# Reading substitutions in a minibinder against FlgC

A lone tyrosine is the only aromatic residue at this site on the flagellar basal-body rod protein FlgC from Planctomycetota. It shares a mostly helical surface with methionines, other aliphatic side chains and a few polar and charged groups. The target sequence, which may be just one domain of the protein, was: MGMENMFSVFDISSSGLSAERIRMNVIANNIANANATETLEGGPYRREQVEFSSVLNKTMRNNNIKGTERLGGVKVQRIVKSNEPFNRIYIPGHPKADAKGFVDMPNVSVMMEMVDLVTATRSYEANLAVINSTKDMSSRALSIIGK

The starting design was a 68-residue minibinder: DDSDKSLRRLGKMLVRLAFDLLDGEPISKEEIEEAIEFARKSNIDPEAFAIIDALLSDFEKAAEDDDD

Modelled complex:
């Protein structure tokens, strides 16, 4: 029973809360690197996003469930880089400006990242409210059974 | 420009405040006030601002609870 039993995002049975936590961390990284024109991999930072597990998609197909039931039983499969083109911005004095004065900037919209952050925070809170409500109903069910 | 710099600053503040809120950490009233100021300076689409403002209101509530 070692430290391997530490809480990890992939081992937590409350996968919906863990998934939103990872999403918030990815958003934080995107905002922190929104101006990074040079990375260790070369070129500007690329926006990252969370890709959810195909296990949820299989379950939804088998159960004929549509929509965004991704929160129940979802697992973060990977963090991937966006294939969207870089933002090409006219800054002629910039060290990375090309001959025409344009700089390739990260494909990150800070405003949209902030909106995504609000959405993720609200989703986390909503999941927590559902868990608490389910606990209340279980408590009431146990009281009924006890009669 | 100053608008873009304010927007990036606001983003970093919102990230910090959001994690503090969810982790139950104390919420800095000074940081909330600074974030509101940067939001007003930034050239934010009104619809996006309304969404962000709702979250800032949650931070204000949390900060009031921490004061007492």
């Amino acid at each position: 029973m070692g430290m391997e039993n530490m809480f990890s995002v992939f081992d937590i049975s409350s996968s919906g809360l863990s998934a939103e936590r990872i999403r918030m961390n990815v958003i934080a990284n995107n905002i922190a690197n929104a101006n990074a024109t040079e990375t260790l991999e070369g070129g500007p930072y690329r926006r990252e996003q969370v890709e959810f597990s195909s296990v949820l998609n299989k379950t939804m197909r088998n159960n004929n469930i549509k929509g965004t039931e991704r929160l129940g039983g979802v697992k973060v499969q990977r963090i991937v880089k966006s294939n969207e083109p870089f933002n090409r911005i006219y800054i002629p004095g910039h060290p990375k400006a090309d001959a025409k004065g344009f700089v390739d900037m990260p494909n990150v919209s800070v405003m949209m990242e902030m909106v995504d952050l609000v959405t993720a925070t609200r989703s986390y809170e909503a999941n927590l409210a559902v868990i608490n409500s389910t606990k209340d109903m279980s408590s009431r069910a146990l009281s009924i059974i006890g009669k | 420009d100053d608008s873009d710099k304010s927007l990036r600053r606001l983003g970093k503040m919102l990230v910090r405040l959001a994690f503090d809120l969810l982790d139950g950490e104390p919420i800095s009233k000074e940081e909330i006030e600074e974030a509101i100021e940067f939001a007003r300076k930034s050239n934010i689409d009104p619809e996006a601002f309304a969404i962000i403002d709702a979250l800032l209101s949650d931070f204000e509530k949390a900060a009031e609870d921490d004061d007492d």

All structures and binding outcomes described here were computed, not measured. The binder faced FlgC with its first helix, its third helix and a loop. At each step, a script made one substitution in the best design so far, called the reference, and the variant was compared with it.

## 1. Asp23 to Pro

In the binder's first helix, Asp23 formed a salt bridge with target Arg21. With proline in its place, the variant underperformed the reference by a wide margin in silico.

No reliable binding pose emerged. Proline has no charge to pair with arginine and no backbone NH to donate to a helix, so it may have cost both the salt bridge and the local geometry. The starting design remained the reference.

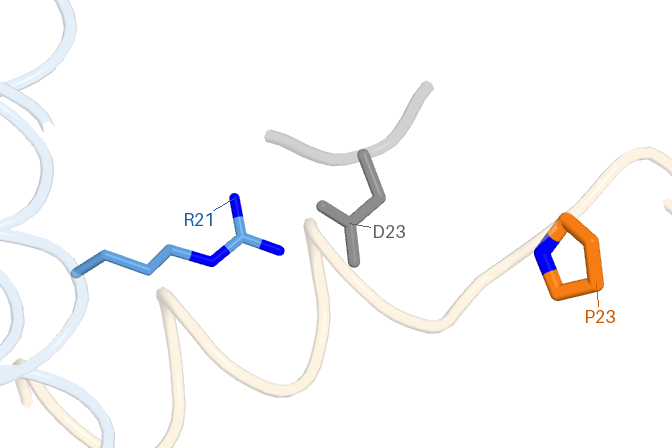
Asp23 to Pro near target Arg21, with the variant laid onto the earlier design's pose, the old side chain gray, the new one orange and target residues blue. Here and below, any dashes link polar atoms that lie close in one sampled model; the text counts only contacts that most of the models share.

## 2. Asp23 to Ser

The same binder aspartate, partner of target Arg21, was next changed to serine. This variant scored far below the reference and was discarded.

Ser23 made no lasting contact with FlgC. Binder Phe19 also lost its packing on Arg21, and binder Asp45 left target Met111, although binder Leu21 reached target Glu125. Since serine spares the backbone proline's constraints, the missing charge pair is a likely cause.

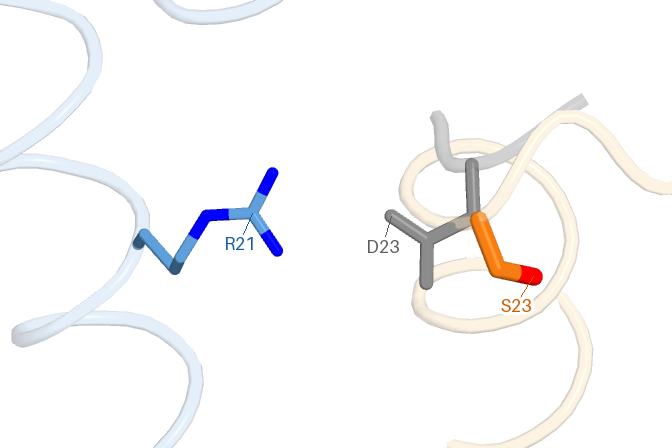
Asp23 to Ser, shown with target Arg21.

## 3. Ala18 to Ser

Ala18, in the binder's first helix, rested against target Leu117. Changing it to serine gave a design that outperformed the reference in silico.

Ser18 still packed on Leu117, and binder Leu7 picked up a contact with target Met111. Serine is little larger than alanine, which probably let it fit the same space. Its hydroxyl made no steady hydrogen bond to the target, however, so the contacts do not clearly explain the gain. This design became the reference.

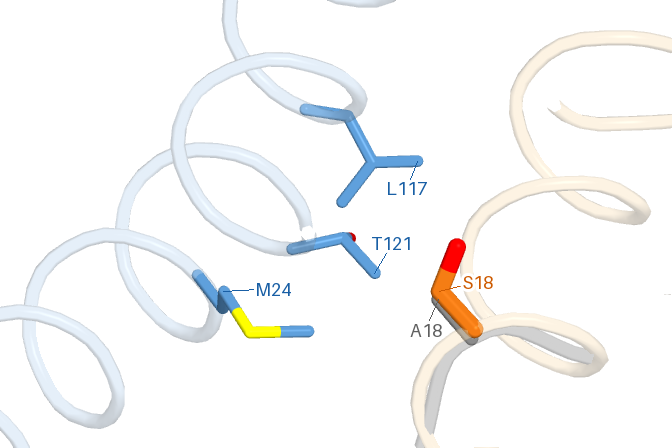
Ala18 to Ser among target Met24, Leu117 and Thr121.

## 4. Ile44 to Tyr

From a binder loop, Ile44 packed against target Met111. Tyrosine at this position scored far below the reference.

Tyr44 also lay on Met111, leaving the loss without an evident cause in the contacts. A long, flat ring may have suited the loop less well than a compact branched side chain. Isoleucine stayed.

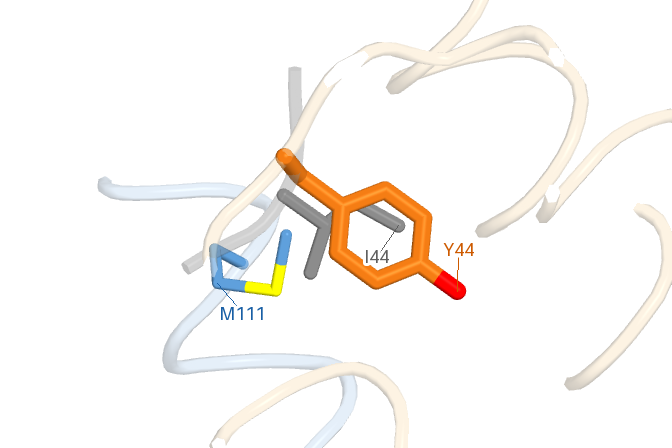
Ile44 to Tyr beside target Met111.

## 5. Lys12 to Gln

Lys12, on the binder's first helix, only grazed target Ile31 and Ala32. The glutamine variant scored about level with the reference.

Gln12 brushed Ile31 alone. Neither side chain engaged the target closely, which may be why removing the positive charge mattered so little. The substitution was not carried forward.

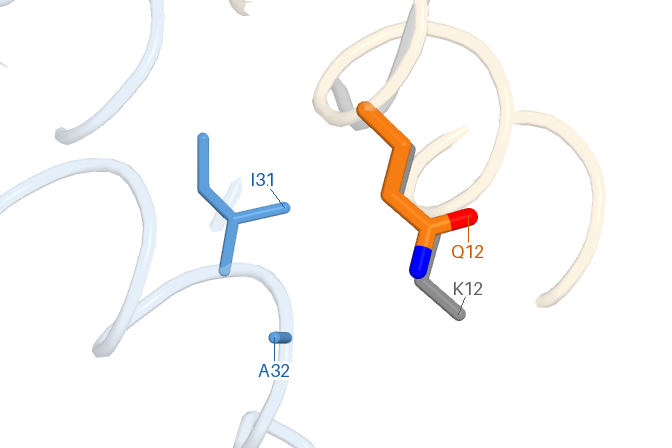
Lys12 to Gln near target Ile31 and Ala32.

## 6. Arg8 to Lys

Earlier in that helix, binder Arg8 lay against Asn35 in a target loop. Lysine, which keeps the charge, underperformed the reference in silico.

Lys8 packed on target Ile31 and Ala32 instead and hydrogen-bonded to the Ala32 backbone. Binder Val15 gained target Leu117, while binder Leu7 lost target Met111. Arginine's broad guanidinium group may have fitted the loop better, and the new hydrogen bond apparently did not compensate. Arg8 was retained.

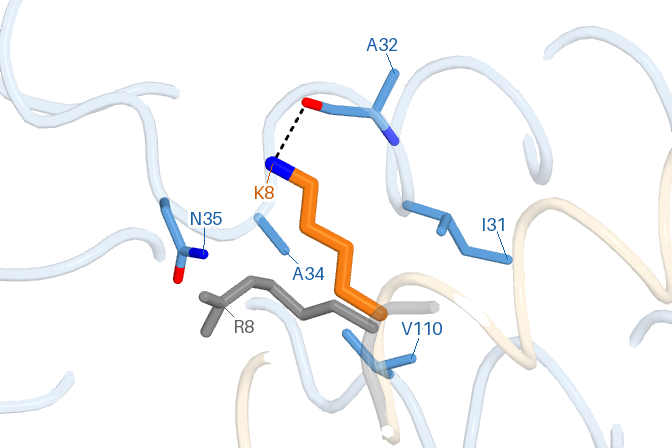
Arg8 to Lys with target Ile31, Ala32, Ala34, Asn35 and Val110.

## 7. Val15 to Leu

Val15, in the binder's first helix, sat against target Ala28. Lengthening it to leucine put the score far below that of the reference.

Leu15 reached target Ile31 and Leu117 as well as Ala28. Further along, binder Ser18 formed a hydrogen bond to target Thr121, and binder Leu22 lost its packing there. The extra bulk may have shifted the helix in a spot that valine already filled: touching more residues need not mean fitting better. Valine was kept.

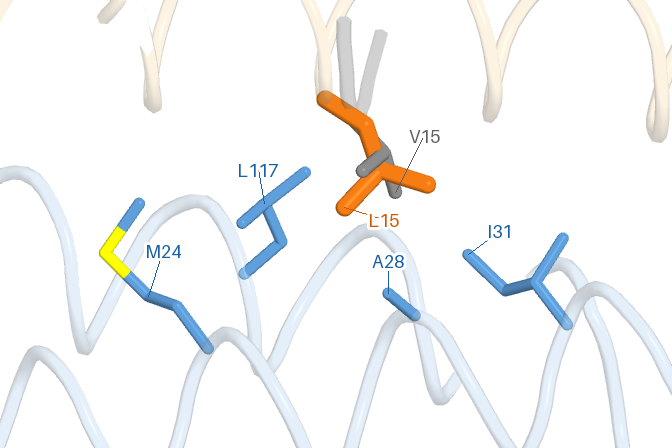
Val15 to Leu among target Met24, Ala28, Ile31 and Leu117.

## 8. Asp23 to Ser

Binder Asp23, still salt-bridged to target Arg21, was again replaced by serine, this time with Ser18 present. The variant scored below the reference, though less severely than in step 2.

Ser23 again found no stable partner, and binder Phe19 again lost Arg21. The repetition suggests that the aspartate also held the arginine where the phenyl ring could pack on it. The reference was unchanged.

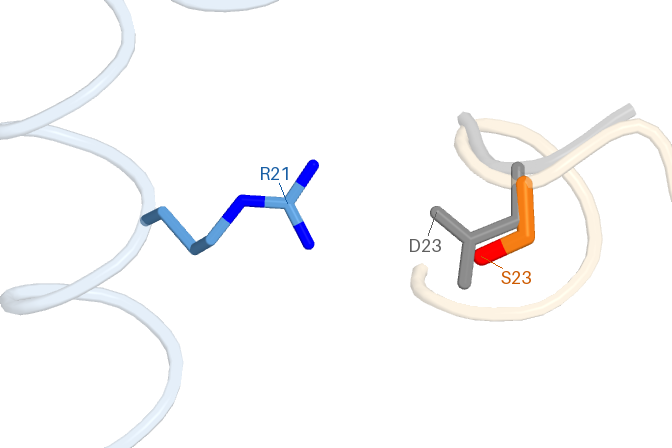
Asp23 to Ser in the Ser18 design, shown with target Arg21.

## 9. Leu22 to Lys

Leu22, in the binder's first helix, nestled among target Met24, Thr121, Tyr124 and Glu125. Substituting lysine made the design underperform heavily in silico.

Lys22 packed on Tyr124 and target Arg21, bringing its positive charge close to the arginine's. Binder Phe19 lost Arg21, while binder Ser18 hydrogen-bonded to Thr121. Charge repulsion probably disturbed this end of the interface, and no salt bridge to Glu125 formed to offset it. The variant was dropped.

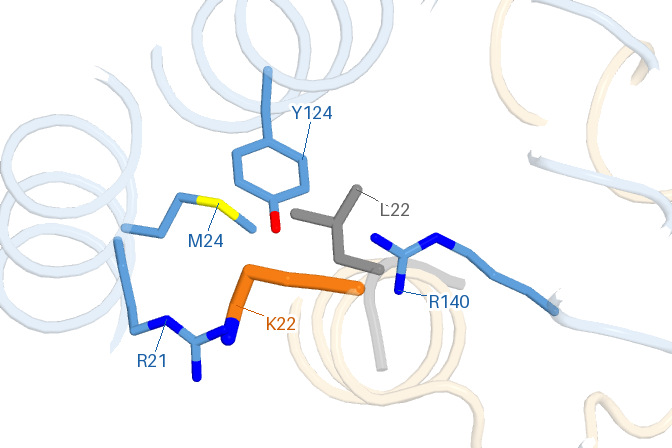
Leu22 to Lys with target Arg21, Met24, Tyr124 and Arg140, the old binder laid onto the new pose.

## 10. Leu22 to Met

Methionine was then tried for binder Leu22, in the same cluster of target Met24, Thr121, Tyr124 and Glu125. It scored below the reference.

Met22 kept Met24 and Tyr124, and its backbone made a hydrogen bond to the tyrosine, but it traded Thr121 and Glu125 for target Arg21. Like lysine, methionine is long and unbranched, and it may have overshot the space that leucine occupied. Leucine remained.

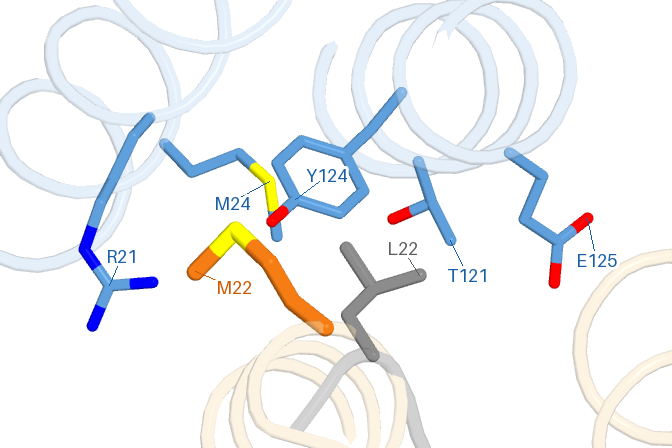
Leu22 to Met with target Arg21, Met24, Thr121, Tyr124 and Glu125.

## 11. Ala48 to Ser

In the binder's third helix, Ala48 packed on target Met111. With serine there, the design roughly matched the reference in silico.

Ser48 held the same contact, suggesting that a small side chain could fit with or without a hydroxyl. As it brought no gain, it was not adopted.

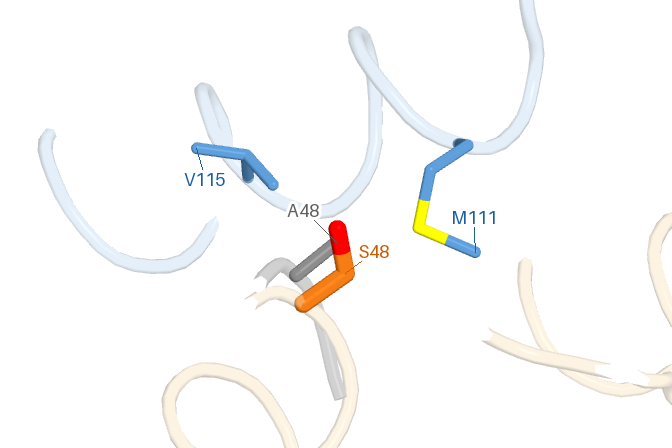
Ala48 to Ser near target Met111 and Val115.

## 12. Leu22 to Asn

Binder Leu22, lodged against target Met24, Thr121, Tyr124 and Glu125, was changed to asparagine. The result scored on a par with the reference.

Asn22 packed on Met24 and Tyr124. Binder Ser18 now packed on and hydrogen-bonded to Thr121, binder Leu21 reached Glu125, and binder Asp58 no longer sat close to that glutamate's like charge. Binder Leu7 lost target Met111. Asparagine resembles leucine in length and branching, so shape may have mattered more than hydrophobicity, with neighbors making up for lost packing. The reference kept Leu22.

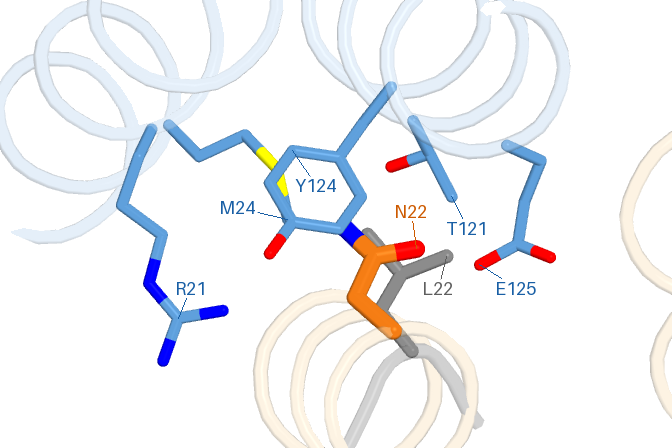
Leu22 to Asn with target Arg21, Met24, Thr121, Tyr124 and Glu125.

## 13. Leu14 to Asn

Leu14, in the binder's first helix, packed on target Met114, as did binder Leu7, Leu10 and Ile52. Asparagine in its place scored far below the reference.

The variant could not be placed on FlgC with confidence. The exchange tolerated at position 22 here put an amide into a hydrophobic cluster, where it probably lacked hydrogen-bond partners. It was not kept.

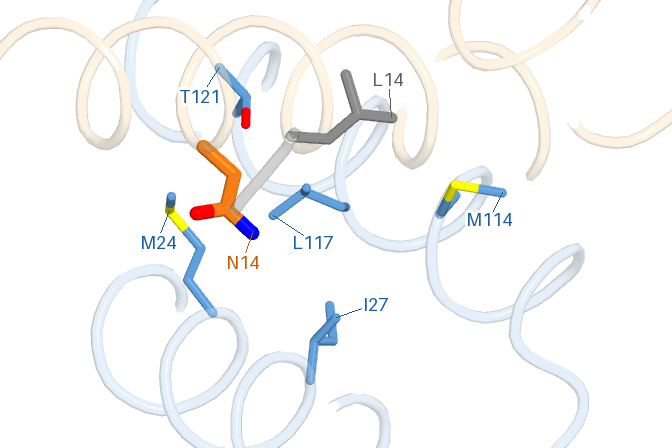
Leu14 to Asn, with the variant laid onto the earlier design's pose, among target Met24, Ile27, Met114, Leu117 and Thr121.

## 14. Met13 to Leu

Met13, also in the binder's first helix, had no consistent contact with FlgC. The leucine variant scored above the reference.

Leu13 did not engage the target either, and binder Leu7 lost its contact with target Met111, so the interface does not account for the gain. Leucine favors helices and is less flexible than methionine, and it may have steadied the binder's own fold. The new reference carried both Leu13 and Ser18.

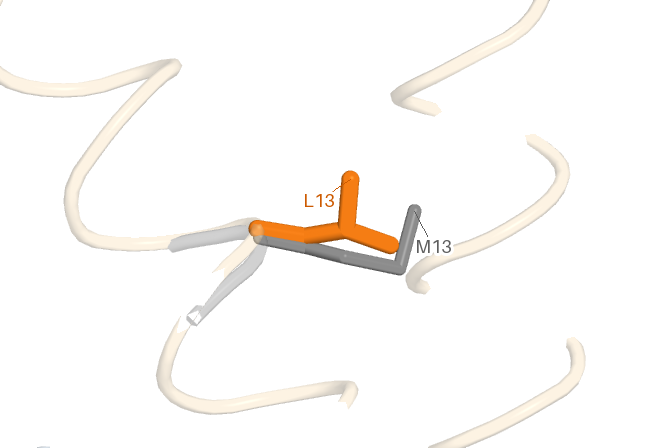
Met13 to Leu, with no target residue close enough to be drawn.

## 15. Leu55 to Gln

From the binder's third helix, Leu55 packed against target Val118. Glutamine at this position badly underperformed the reference in silico.

The prediction yielded no trustworthy pose. A valine side chain offers nothing for an amide to hydrogen-bond with, so the change probably removed hydrophobic packing with little in return. Leucine was retained.

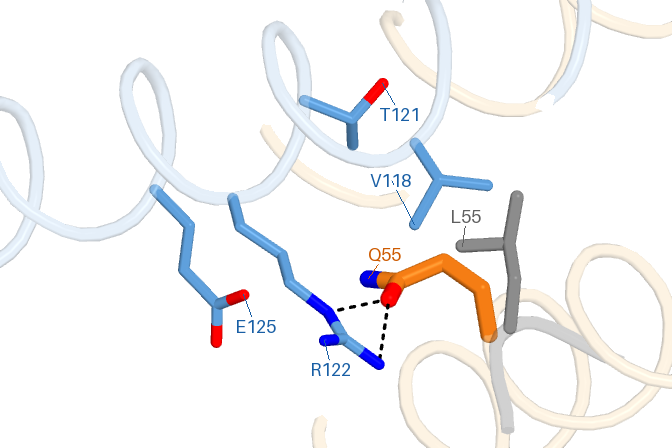
Leu55 to Gln near target Val118, Thr121, Arg122 and Glu125.

## 16. Asp2 to Asn

Asp2, at the start of the binder's first helix, made no regular contact with the target. Changing it to asparagine left the score essentially unchanged.

Asn2 likewise stayed clear of FlgC, consistent with a terminal charge that contributed little to predicted binding. The reference stood.

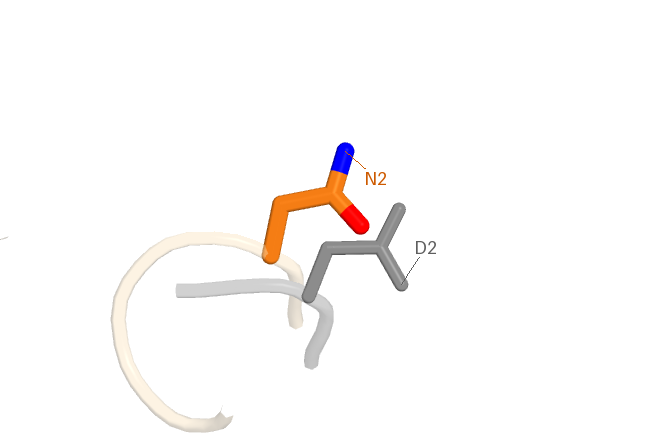
Asp2 to Asn, with no target residue near enough to appear.

## 17. Leu14 to Trp

Binder Leu14, packed on target Met114, was replaced by tryptophan. The score fell far below the reference's.

Trp14 touched target Met114, Leu117 and Val118 and hydrogen-bonded to the Met114 backbone. Around it, binder Leu7 lost Met114 and binder Ile51 lost Val118, while binder Asp45 lost target Met111 and binder Ile52 gained it. The large ring seems to have displaced its neighbors. Together with step 13, this suggests that the position needed both hydrophobicity and moderate size. Leu14 stayed.

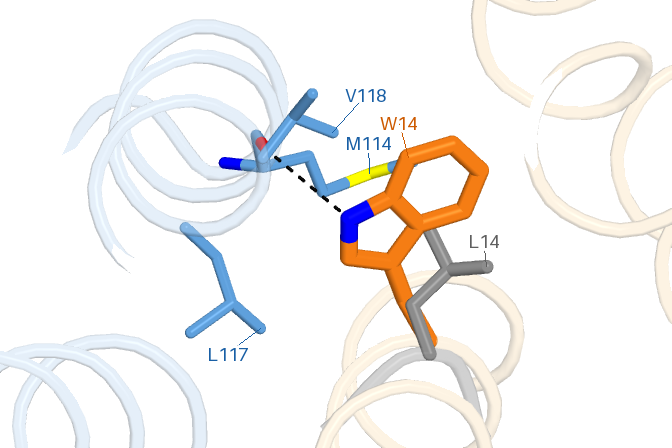
Leu14 to Trp against target Met114, Leu117 and Val118.

## 18. Leu22 to Asn

Asparagine again replaced binder Leu22 amid target Met24, Thr121, Tyr124 and Glu125, now with Leu13 present. In silico, the variant and the reference performed about equally.

Asn22 packed on Met24 and Tyr124 and this time hydrogen-bonded to Glu125. As in step 12, binder Ser18 packed on and hydrogen-bonded to Thr121, binder Leu21 met Glu125, and binder Asp58 was no longer near that charge. These gains seem only to have balanced the loss of leucine's packing, and the substitution was not adopted.

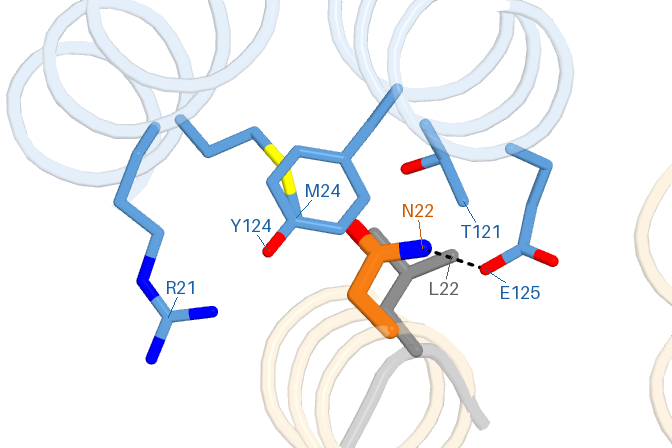
Leu22 to Asn in the Leu13 design, with target Arg21, Met24, Thr121, Tyr124 and Glu125.

## The resulting design

The best design overall combined Ala18 to Ser with Met13 to Leu. It outperformed the starting design in silico, and its interface was predicted with confidence. Its sequence was: DDSDKSLRRLGKLLVRLSFDLLDGEPISKEEIEEAIEFARKSNIDPEAFAIIDALLSDFEKAAEDDDD

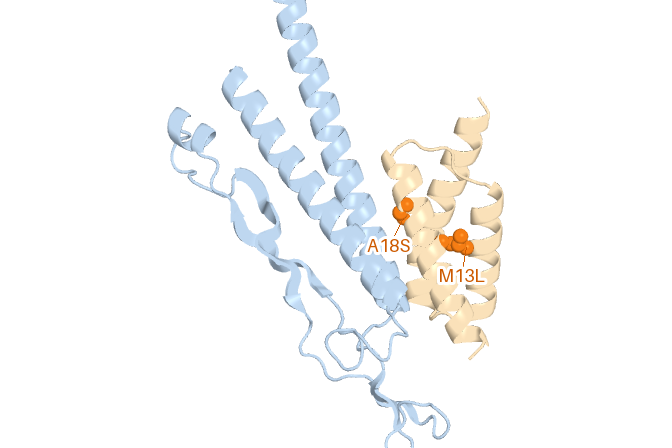
The whole final complex, with the target pale blue, the binder pale orange and the side chains that differ from the start shown as orange spheres.

## What FlgC wants from a binder

The predictions favored a closely fitted hydrophobic center. Binder Leu7, Leu10, Leu14 and Ile52 gathered on target Met114, while binder Ile51 and Leu55 covered target Val118. Of these, only positions 14 and 55 were varied, and both preferred leucine. Compact branched side chains were also favored at binder Val15, against target Ala28, and binder Ile44, against target Met111.

Around that center, the predictions favored binder Asp23 paired with target Arg21, and binder Arg8 against target Asn35. Position 22, beside target Tyr124, suited a medium, branched side chain, either leucine or asparagine. Serine was preferred to alanine at position 18, and leucine to methionine at position 13, away from the interface. Binder Phe19 on target Arg21, Met24 and Asn25, and the salt bridge from binder Asp58 to target Arg122, were part of the final interface but went untested.

The computed results argued against amides at binder positions 14 and 55, extra bulk at 14, 15 and 44, long or positively charged side chains at 22, and giving up the acid at 23. They favored side chains that fitted the available space over those that merely reached more of FlgC.